Mutations in a minibinder designed against a Streptacidiphilus DUF6879 protein

The target was a DUF6879 domain-containing protein from Streptacidiphilus. The site examined was made up of several helices with adjoining strands and loops, and it presented a mixture of aromatic, aliphatic, polar and charged side chains.

Target sequence: MLVPFAEISNRFTDFEHTAWRLESRKQYATDLESPRFAAFRETGRLPDQPGHHAWVANVLRQLDQGKTFGRVRILDEPLTDNQRFLLASSLESPEDIRVLTRSKAKGLELPDEDVWIFDSKTIARLVFDDQDRTLGVEITENAAEVLRVCQIRDAARHFAVPAREFAAALPSEA

Starting sequence of the 63-residue minibinder: SFLDNANFSEDMMDSLIGLVIMKNELQELMDSGDEENEEEIDKLKEEYEKYYEEMKKEFKFLD

Backbone model:
């Protein structure tokens, strides 16, 4: 059953041990429409945004409590404009953000899915339309699905490169 | 609510979740009834309302 994203919003504070996300799309409509993305494309810099500060503060609070909080971003070769933006934004985050290239993700047989998993127990699968706009999430605690997503997480996280290292290895923009 | 209209990419959705977190912190402080928190409540409320209005303007085309 498809529900609004707001149904999982409090899980980003209330999870007990682990929060993890797989990001697999080439682009996201809301990012492309944001003033922050527009400014990044214009100047190469990320303008300040107060809500991002609140997100970072939450991540730090959860990490200080001994929890894990991270994600893997699957990036294309060459990077899309949205992916360049997300990589730059990754450098401002205390999350454990790692990167896989699309070719490596395919070699690992990772699915083209966007998911959050909380506490290795609750899965929120993100559903999108053909214009990269989110339609909502499907929430499940089904044991077979939890196992499948945990296996995806373990493979992705093991082979992914930290975002800082990936960014440092890129050729300069020209 | 604009929070129901979600792109779950890191940048924009993280900011929306941040706004929800801010609201929850404000509500917990208000619910405590502790007068020592009144100055913190006023500051956080002002920041939340400012930030909420900024994000709402950015999402008008979605609502």
């Amino acid at each position: 059953m498809l529900v609004p994203f707001a149904e999982i919003s409090n899980r980003f504070t209330d999870f007990e041990h682990t929060a993890w996300r797989l990001e697999s799309r080439k682009q996201y409509a809301t990012d492309l429409e944001s003033p922050r993305f527009a400014a990044f494309r214009e100047t190469g810099r990320l303008p300040d945004q107060p809500g991002h500060h609140a997100w970072v503060a939450n991540v730090l609070r959860q990490l200080d409590q001994g929890k894990t909080f991270g994600r893997v971003r699957i990036l294309d070769e060459p990077l899309t404009d949205n992916q360049r933006f997300l990589l730059a934004s990754s450098l401002e985050s205390p999350e454990d953000i790692r990167v896989l290239t699309r070719s490596k993700a395919k070699g690992l047989e990772l699915p083209d899915e966007d998911v959050w998993i909380f506490d290795s127990k609750t899965i929120a699968r993100l559903v999108f339309d053909d214009q990269d706009r989110t339609l909502g999430v499907e929430i499940t605690e089904n044991a077979a699905e939890v196992l499948r997503v945990c296996q995806i997480r373990d493979a992705a996280r093991h082979f992914a490169v930290p975002a800082r290292e990936f960014a440092a290895a890129l050729p300069s923009e020209a | 609510s604009f929070l129901d209209n979600a792109n779950f990419s890191e940048d924009m959705m993280d900011s929306l979740i941040g706004l929800v977190i801010m609201k929850n912190e404000l509500q917990e402080l208000m619910d405590s009834g502790d007068e020592e928190n009144e100055e913190e409540i006023d500051k956080l409320k002002e920041e939340y309302e400012k930030y909420y209005e900024e994000m709402k303007k950015e999402f008008k085309f979605l609502d």

Nothing was measured in the laboratory, and structures and effects alike came from computational prediction. The starting design could not be placed on the target with confidence. Each trial mutated the best binder found up to that point, termed the parent sequence, and only improvements were carried forward.

1. For this binder, tryptophan in place of Leu3 with lysine in place of Glu10 was predicted to hinder binding. The mutations enlarged one loop residue and reversed the charge of another, but neither design had a reliable pose from which to explain the loss.

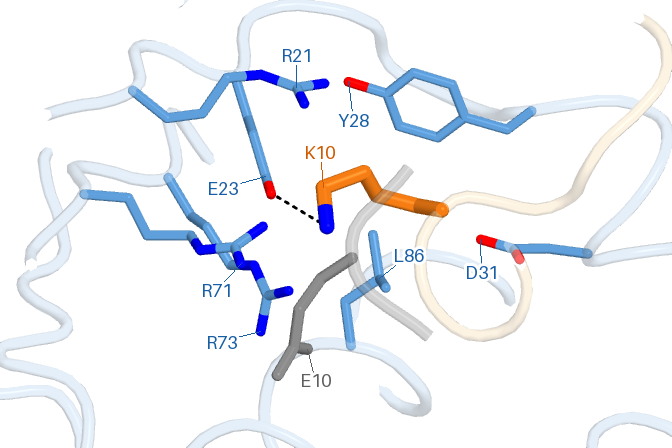
Lysine (orange) in place of Glu10 (gray), with target residues in blue, including Arg21, Glu23 and Tyr28. These views use one predicted model apiece and draw its polar contacts as dashes; some don't hold up in repeat predictions, and the text doesn't count them.

2. For binding to the target, valine in place of Leu62 was computed to be neutral. Shortening this hydrophobic side chain in the second helix left the binder's placement uncertain.

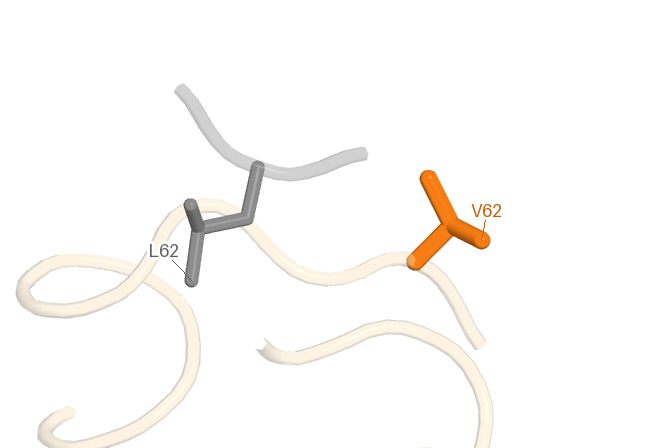
Valine in place of Leu62, with the old binder laid onto the new pose and no target residue near enough to draw.

3. Tryptophan in place of both Asp14 and Gly18 seemed to diminish predicted affinity. Two large rings on the first helix may have been hard to accommodate, although no dependable contacts were available to support this.

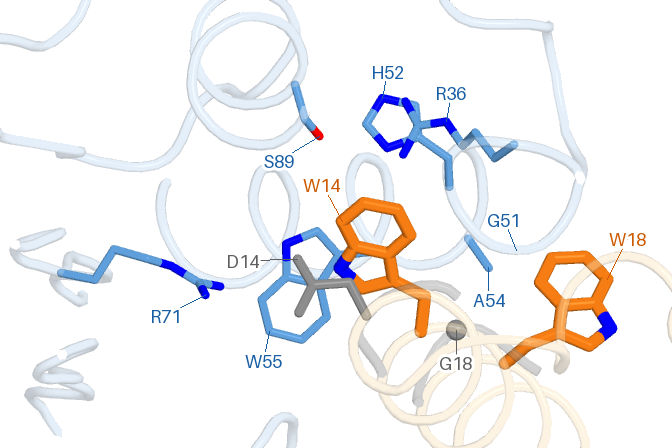
Tryptophan in place of Asp14 and Gly18, near target His52, Ala54, Trp55 and Arg71.

4. Alanine in place of Gly18 hindered modelled binding. Alanine usually stabilizes a helix relative to glycine, so helix propensity was an unlikely cause, and the still uncertain pose offered no other.

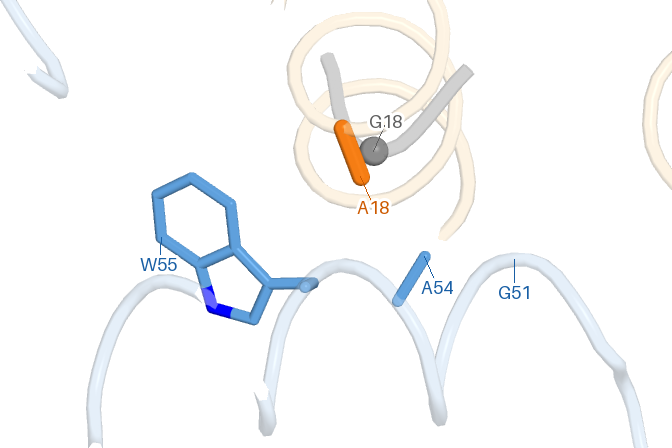
Alanine in place of Gly18, beside target Gly51, Ala54 and Trp55.

5. Together, tyrosine in place of Leu3, leucine in place of Ser9 and methionine in place of Ile21 were detrimental to predicted binding. No trustworthy interface emerged to explain this, and the starting design remained the parent sequence.

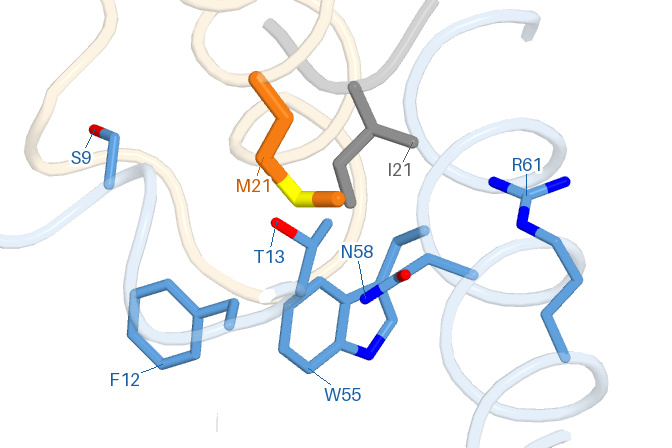
Methionine in place of Ile21, near target Thr13, Trp55 and Asn58.

6. Glycine in place of Ser9 with proline in place of Glu10 seemed to enhance predicted affinity greatly. The binder now had a defined pose, in which the backbone of its Gly9 hydrogen-bonded to target Thr30 and its Pro10 rested against target Glu23, Tyr28 and Leu86. A flexible glycine beside a rigid, uncharged ring may have shaped the loop to fit this partly hydrophobic patch, though their contributions were not separated. Both entered the parent sequence.

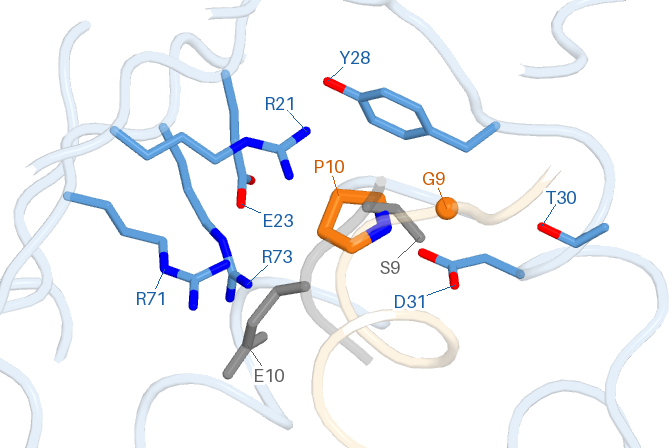
Glycine in place of Ser9 and proline in place of Glu10, with target Glu23, Tyr28 and Thr30.

7. For this binder, serine in place of Glu58 was predicted to help binding greatly. Both side chains lay against target Pro35, but new contacts appeared elsewhere: binder Asp11 hydrogen-bonded to target Gln49, binder Ser15 packed against the same residue, and binder Met55 met target Pro50. Removing a charged group from beside the nonpolar Pro35 may have let the binder settle more closely. The serine was carried forward.

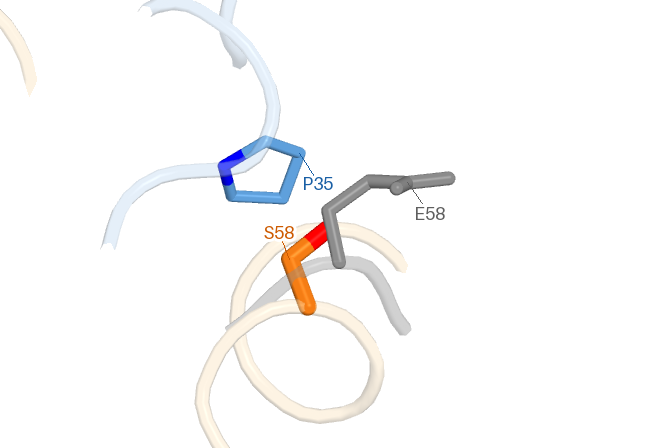
Serine in place of Glu58, next to target Pro35.

8. For modelled binding, asparagine in place of Pro10 was strongly detrimental. It kept proline's packing partners and added hydrogen bonds to target Arg21, Glu23 and, through its backbone, Asp31. However, binder Phe8 lost contact with target Thr30, and binder Asp11 lost a hydrogen bond to target Gln49. The added polar contacts apparently could not substitute for proline's restraint on the loop.

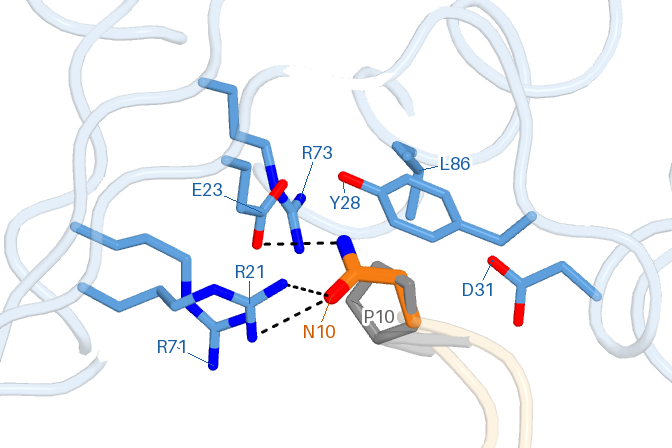
Asparagine in place of Pro10, among target Arg21, Glu23, Tyr28, Asp31 and Leu86.

9. Glutamine in place of Asn24 appeared to diminish computed affinity. The asparagine, on the first helix, only grazed target Asn10, while the longer amide brushed target Thr13 as well. Such marginal contacts did not explain the decline.

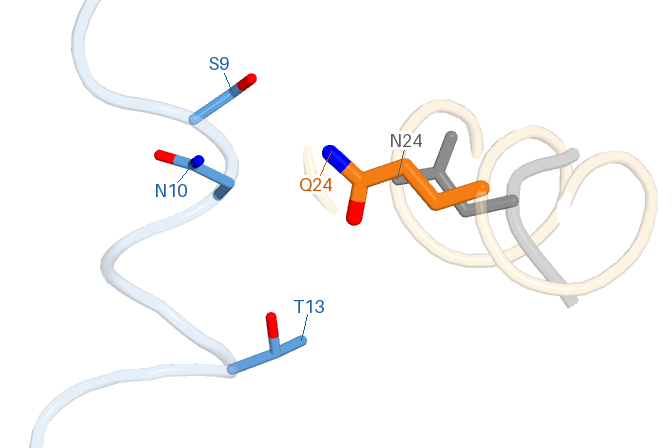
Glutamine in place of Asn24, near target Ser9, Asn10 and Thr13.

10. For this binder, glutamate in place of Gly9 was predicted to be binding-neutral. In the parent sequence, the glycine now made only glancing contact with target Tyr28, Thr30 and Asp31. Glutamate formed a salt bridge with target Arg21 and a backbone hydrogen bond to target Thr30, and packed against target Leu126 and Thr134. Lost contacts with the target loop from Gln49 to Gly51 may have offset these gains.

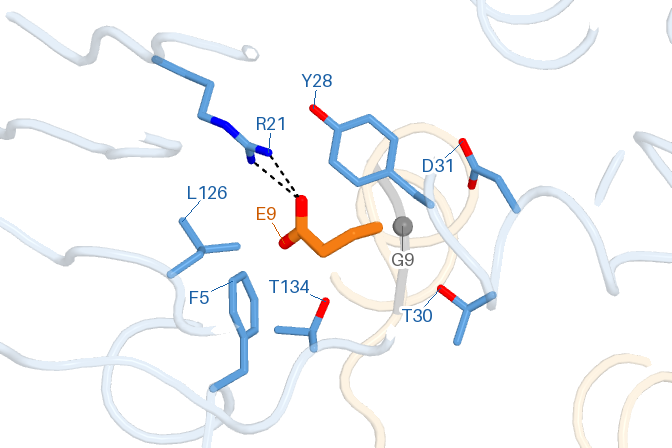
Glutamate in place of Gly9, with target Arg21, Thr30, Leu126 and Thr134.

11. Methionine in place of Phe8 with glutamine in place of Ile21 was highly detrimental to predicted binding. Binder residue 8 shifted its packing from target Thr30 to target Phe5, while residue 21 stayed against target Thr13 and Asn58. Binder Ser15 also lost its packing with target Gln49 and Gly51. Either removing the aromatic ring or putting an amide at a packing position could have been responsible.

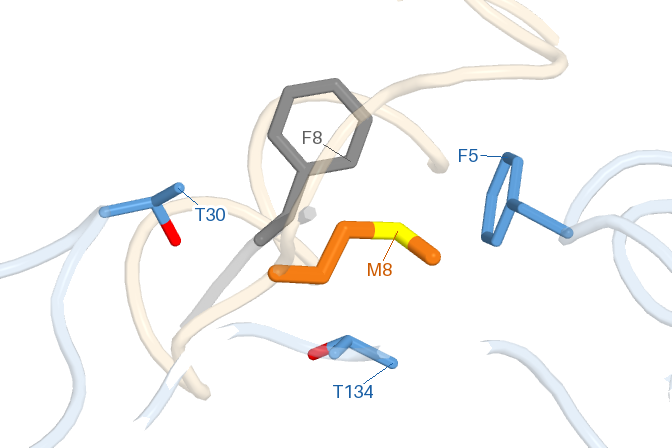
Methionine in place of Phe8, beside target Phe5, Thr30 and Thr134.

12. Glutamate in place of Asp14 with glycine in place of Ser15 seemed to leave modelled affinity intact. Like aspartate, the longer acid met target Trp55 and Arg71 and lay near the like charge of target Glu95, but it added a salt bridge to target Arg73. Glycine gave up serine's hydrogen bond and packing with target Gln49, so gain and loss may have cancelled.

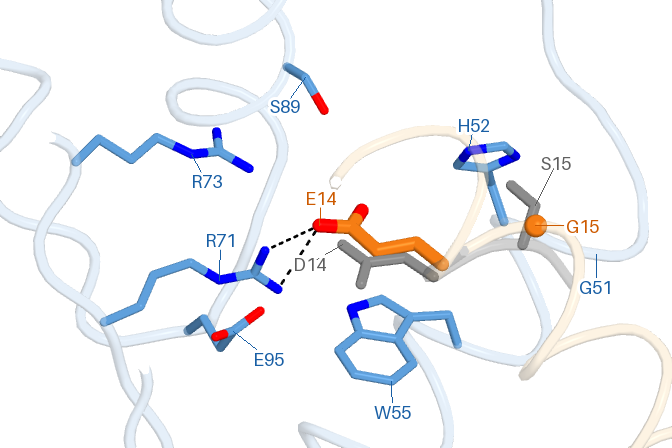
Glutamate in place of Asp14 and glycine in place of Ser15, near target Gly51, Trp55, Arg71 and Arg73.

13. Proline in place of Asp14, leucine in place of Ser58 and glutamine in place of Asp63 together helped predicted binding. Proline, early in the first helix where it is more easily tolerated, stayed against target Trp55 while shedding both the salt bridge to target Arg71 and the likely repulsion from target Glu95. Leucine offered target Pro35 a more hydrophobic partner, and binder residue 63 had no steady contact before or after. Better nonpolar matching was a plausible cause, but no mutation could be credited alone. All three joined the parent sequence.

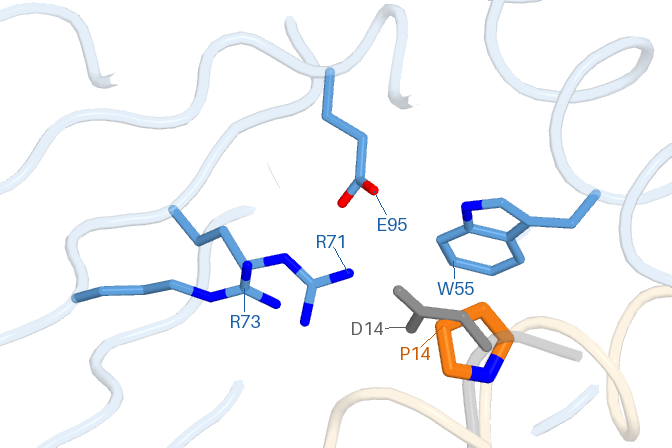
Proline in place of Asp14, with target Trp55, Arg71, Arg73 and Glu95.

14. For binding to the target, threonine in place of Pro10 was computed to be detrimental. It retained packing with target Tyr28 and Leu86, but traded that with target Glu23 and Asp31 for a hydrogen bond to Glu23. As with asparagine, the result suggested that proline's shape and rigidity mattered more than hydrogen bonding.

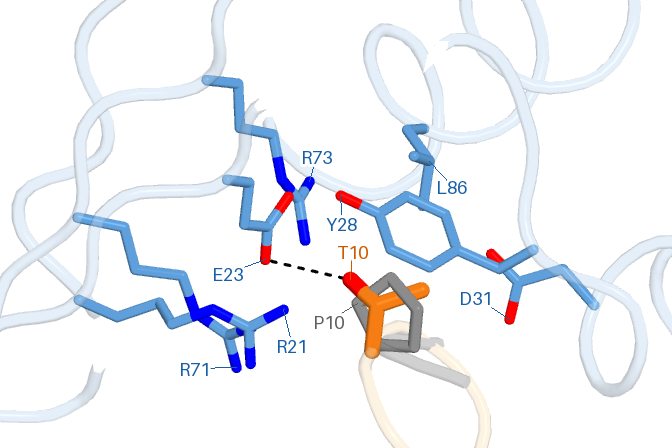
Threonine in place of Pro10, among target Glu23, Tyr28, Asp31 and Leu86.

15. Glutamine in place of Met12 with phenylalanine in place of Ile21 seemed to diminish predicted affinity sharply. Glutamine kept methionine's contact with target Ser34 and hydrogen-bonded to target Asp31, Ser34 and Gln49, while binder Asp11 lost its backbone bond to that Gln49. Phenylalanine added target Ala54 and Trp55 to isoleucine's partners, Thr13 and Asn58. The ring may have been too bulky, though the contacts alone did not account for so large a loss.

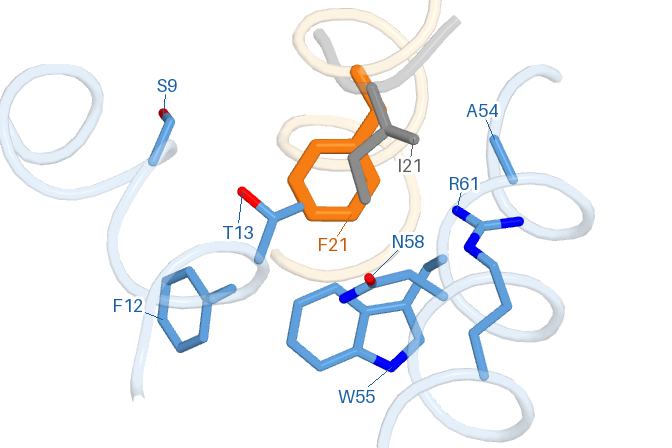
Phenylalanine in place of Ile21, near target Thr13, Ala54, Trp55 and Asn58.

16. For this binder, lysine in place of Asn5 was modelled as binding-neutral. Asparagine skimmed target Pro4 and Ala6, and lysine only the former, consistent with a peripheral loop position that contributed little.

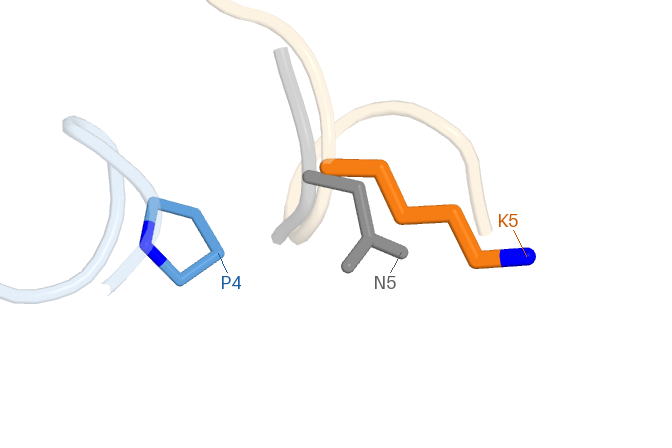
Lysine in place of Asn5, next to target Pro4.

17. In combination, tryptophan in place of Leu3, phenylalanine in place of Pro14 and serine in place of Ile17 were severely detrimental to predicted binding. Binder residue 3 remained peripheral, while phenylalanine reached target His52 and Arg71 as well as Trp55. Serine stayed against target Phe12 and Trp55 but replaced packing on target Ser9 with a hydrogen bond, and binder Met22 parted from target His53. Crowding at position 14 or poorer hydrophobic cover at position 17 might each have contributed.

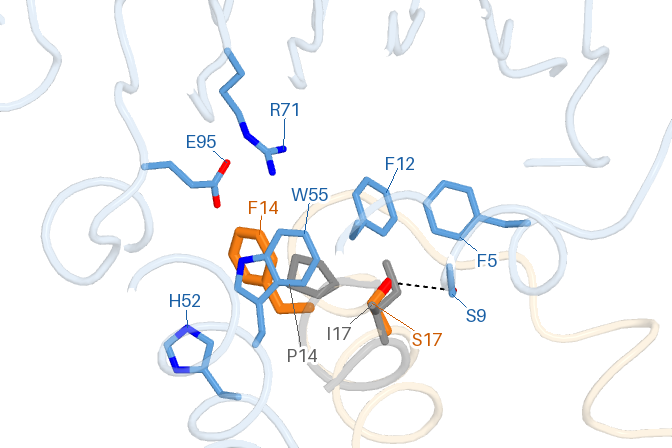
Phenylalanine in place of Pro14 and serine in place of Ile17, with target Ser9, Phe12, His52 and Trp55.

18. Glutamine in place of Met12 with glycine in place of Ser15 appeared to leave computed affinity intact. Binder residue 12 moved from target Ser34 to Thr30, bonding to its backbone, and glycine lost serine's hydrogen bond to target Gln49. Tolerance of glutamine here pointed toward binder Phe21 as the liability in trial 15, without isolating it.

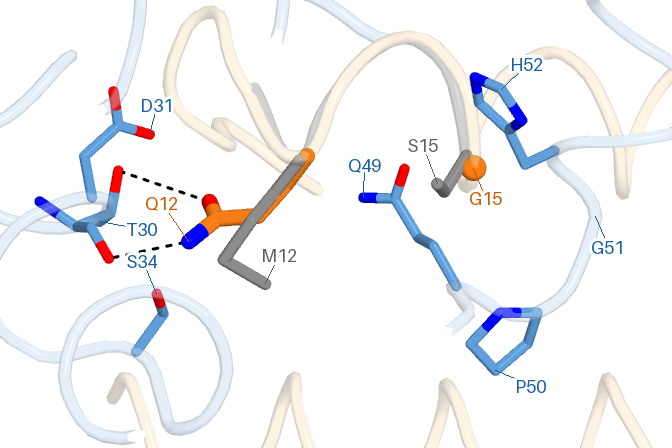
Glutamine in place of Met12 and glycine in place of Ser15, near target Thr30, Ser34 and Gln49.

The best design overall came from trial 13 and differed from the start by Gly9, Pro10, Pro14, Leu58 and Gln63. It had a confidently modelled interface and was predicted to bind far better than the starting design.

Final sequence: SFLDNANFGPDMMPSLIGLVIMKNELQELMDSGDEENEEEIDKLKEEYEKYYEEMKKLFKFLQ

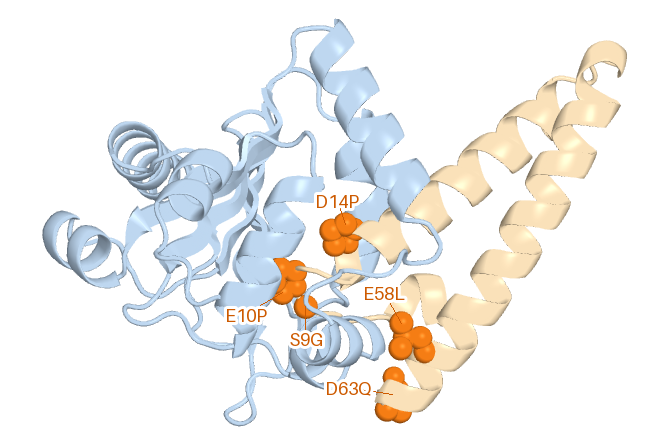
The final complex, with the target pale blue, the binder pale orange and the side chains that differ from the start as orange spheres.

The predictions favored a binder loop presenting proline at position 10 to target Glu23, Tyr28, Asp31 and Leu86, preceded by glycine or, about equally, glutamate. In the final model, binder Phe8 lay against target Thr30, and binder Asp11, which was never varied, formed a salt bridge with target Arg36. Along the first helix, the favored design placed moderately sized nonpolar residues on the target's helical surface: Pro14 on target Trp55, Ile17 on target Phe12 and Trp55, and Ile21 on target Thr13 and Asn58. It also kept the short amide of Asn24, hydrogen-bonded to target Asn10. On the second helix, an uncharged residue was preferred at position 58, opposite target Pro35.

The predictions argued against polar replacements for binder Pro10, glutamine at position 24 and, at least in the starting design, enlargement of Gly18. On the weaker evidence of combined mutations, they also discouraged aromatic residues at position 14 and replacement of Phe8, Ile17 or Ile21. Additional hydrogen bonds and salt bridges did not reliably improve predicted binding, which appeared to depend more on loop shape and well-fitted nonpolar packing.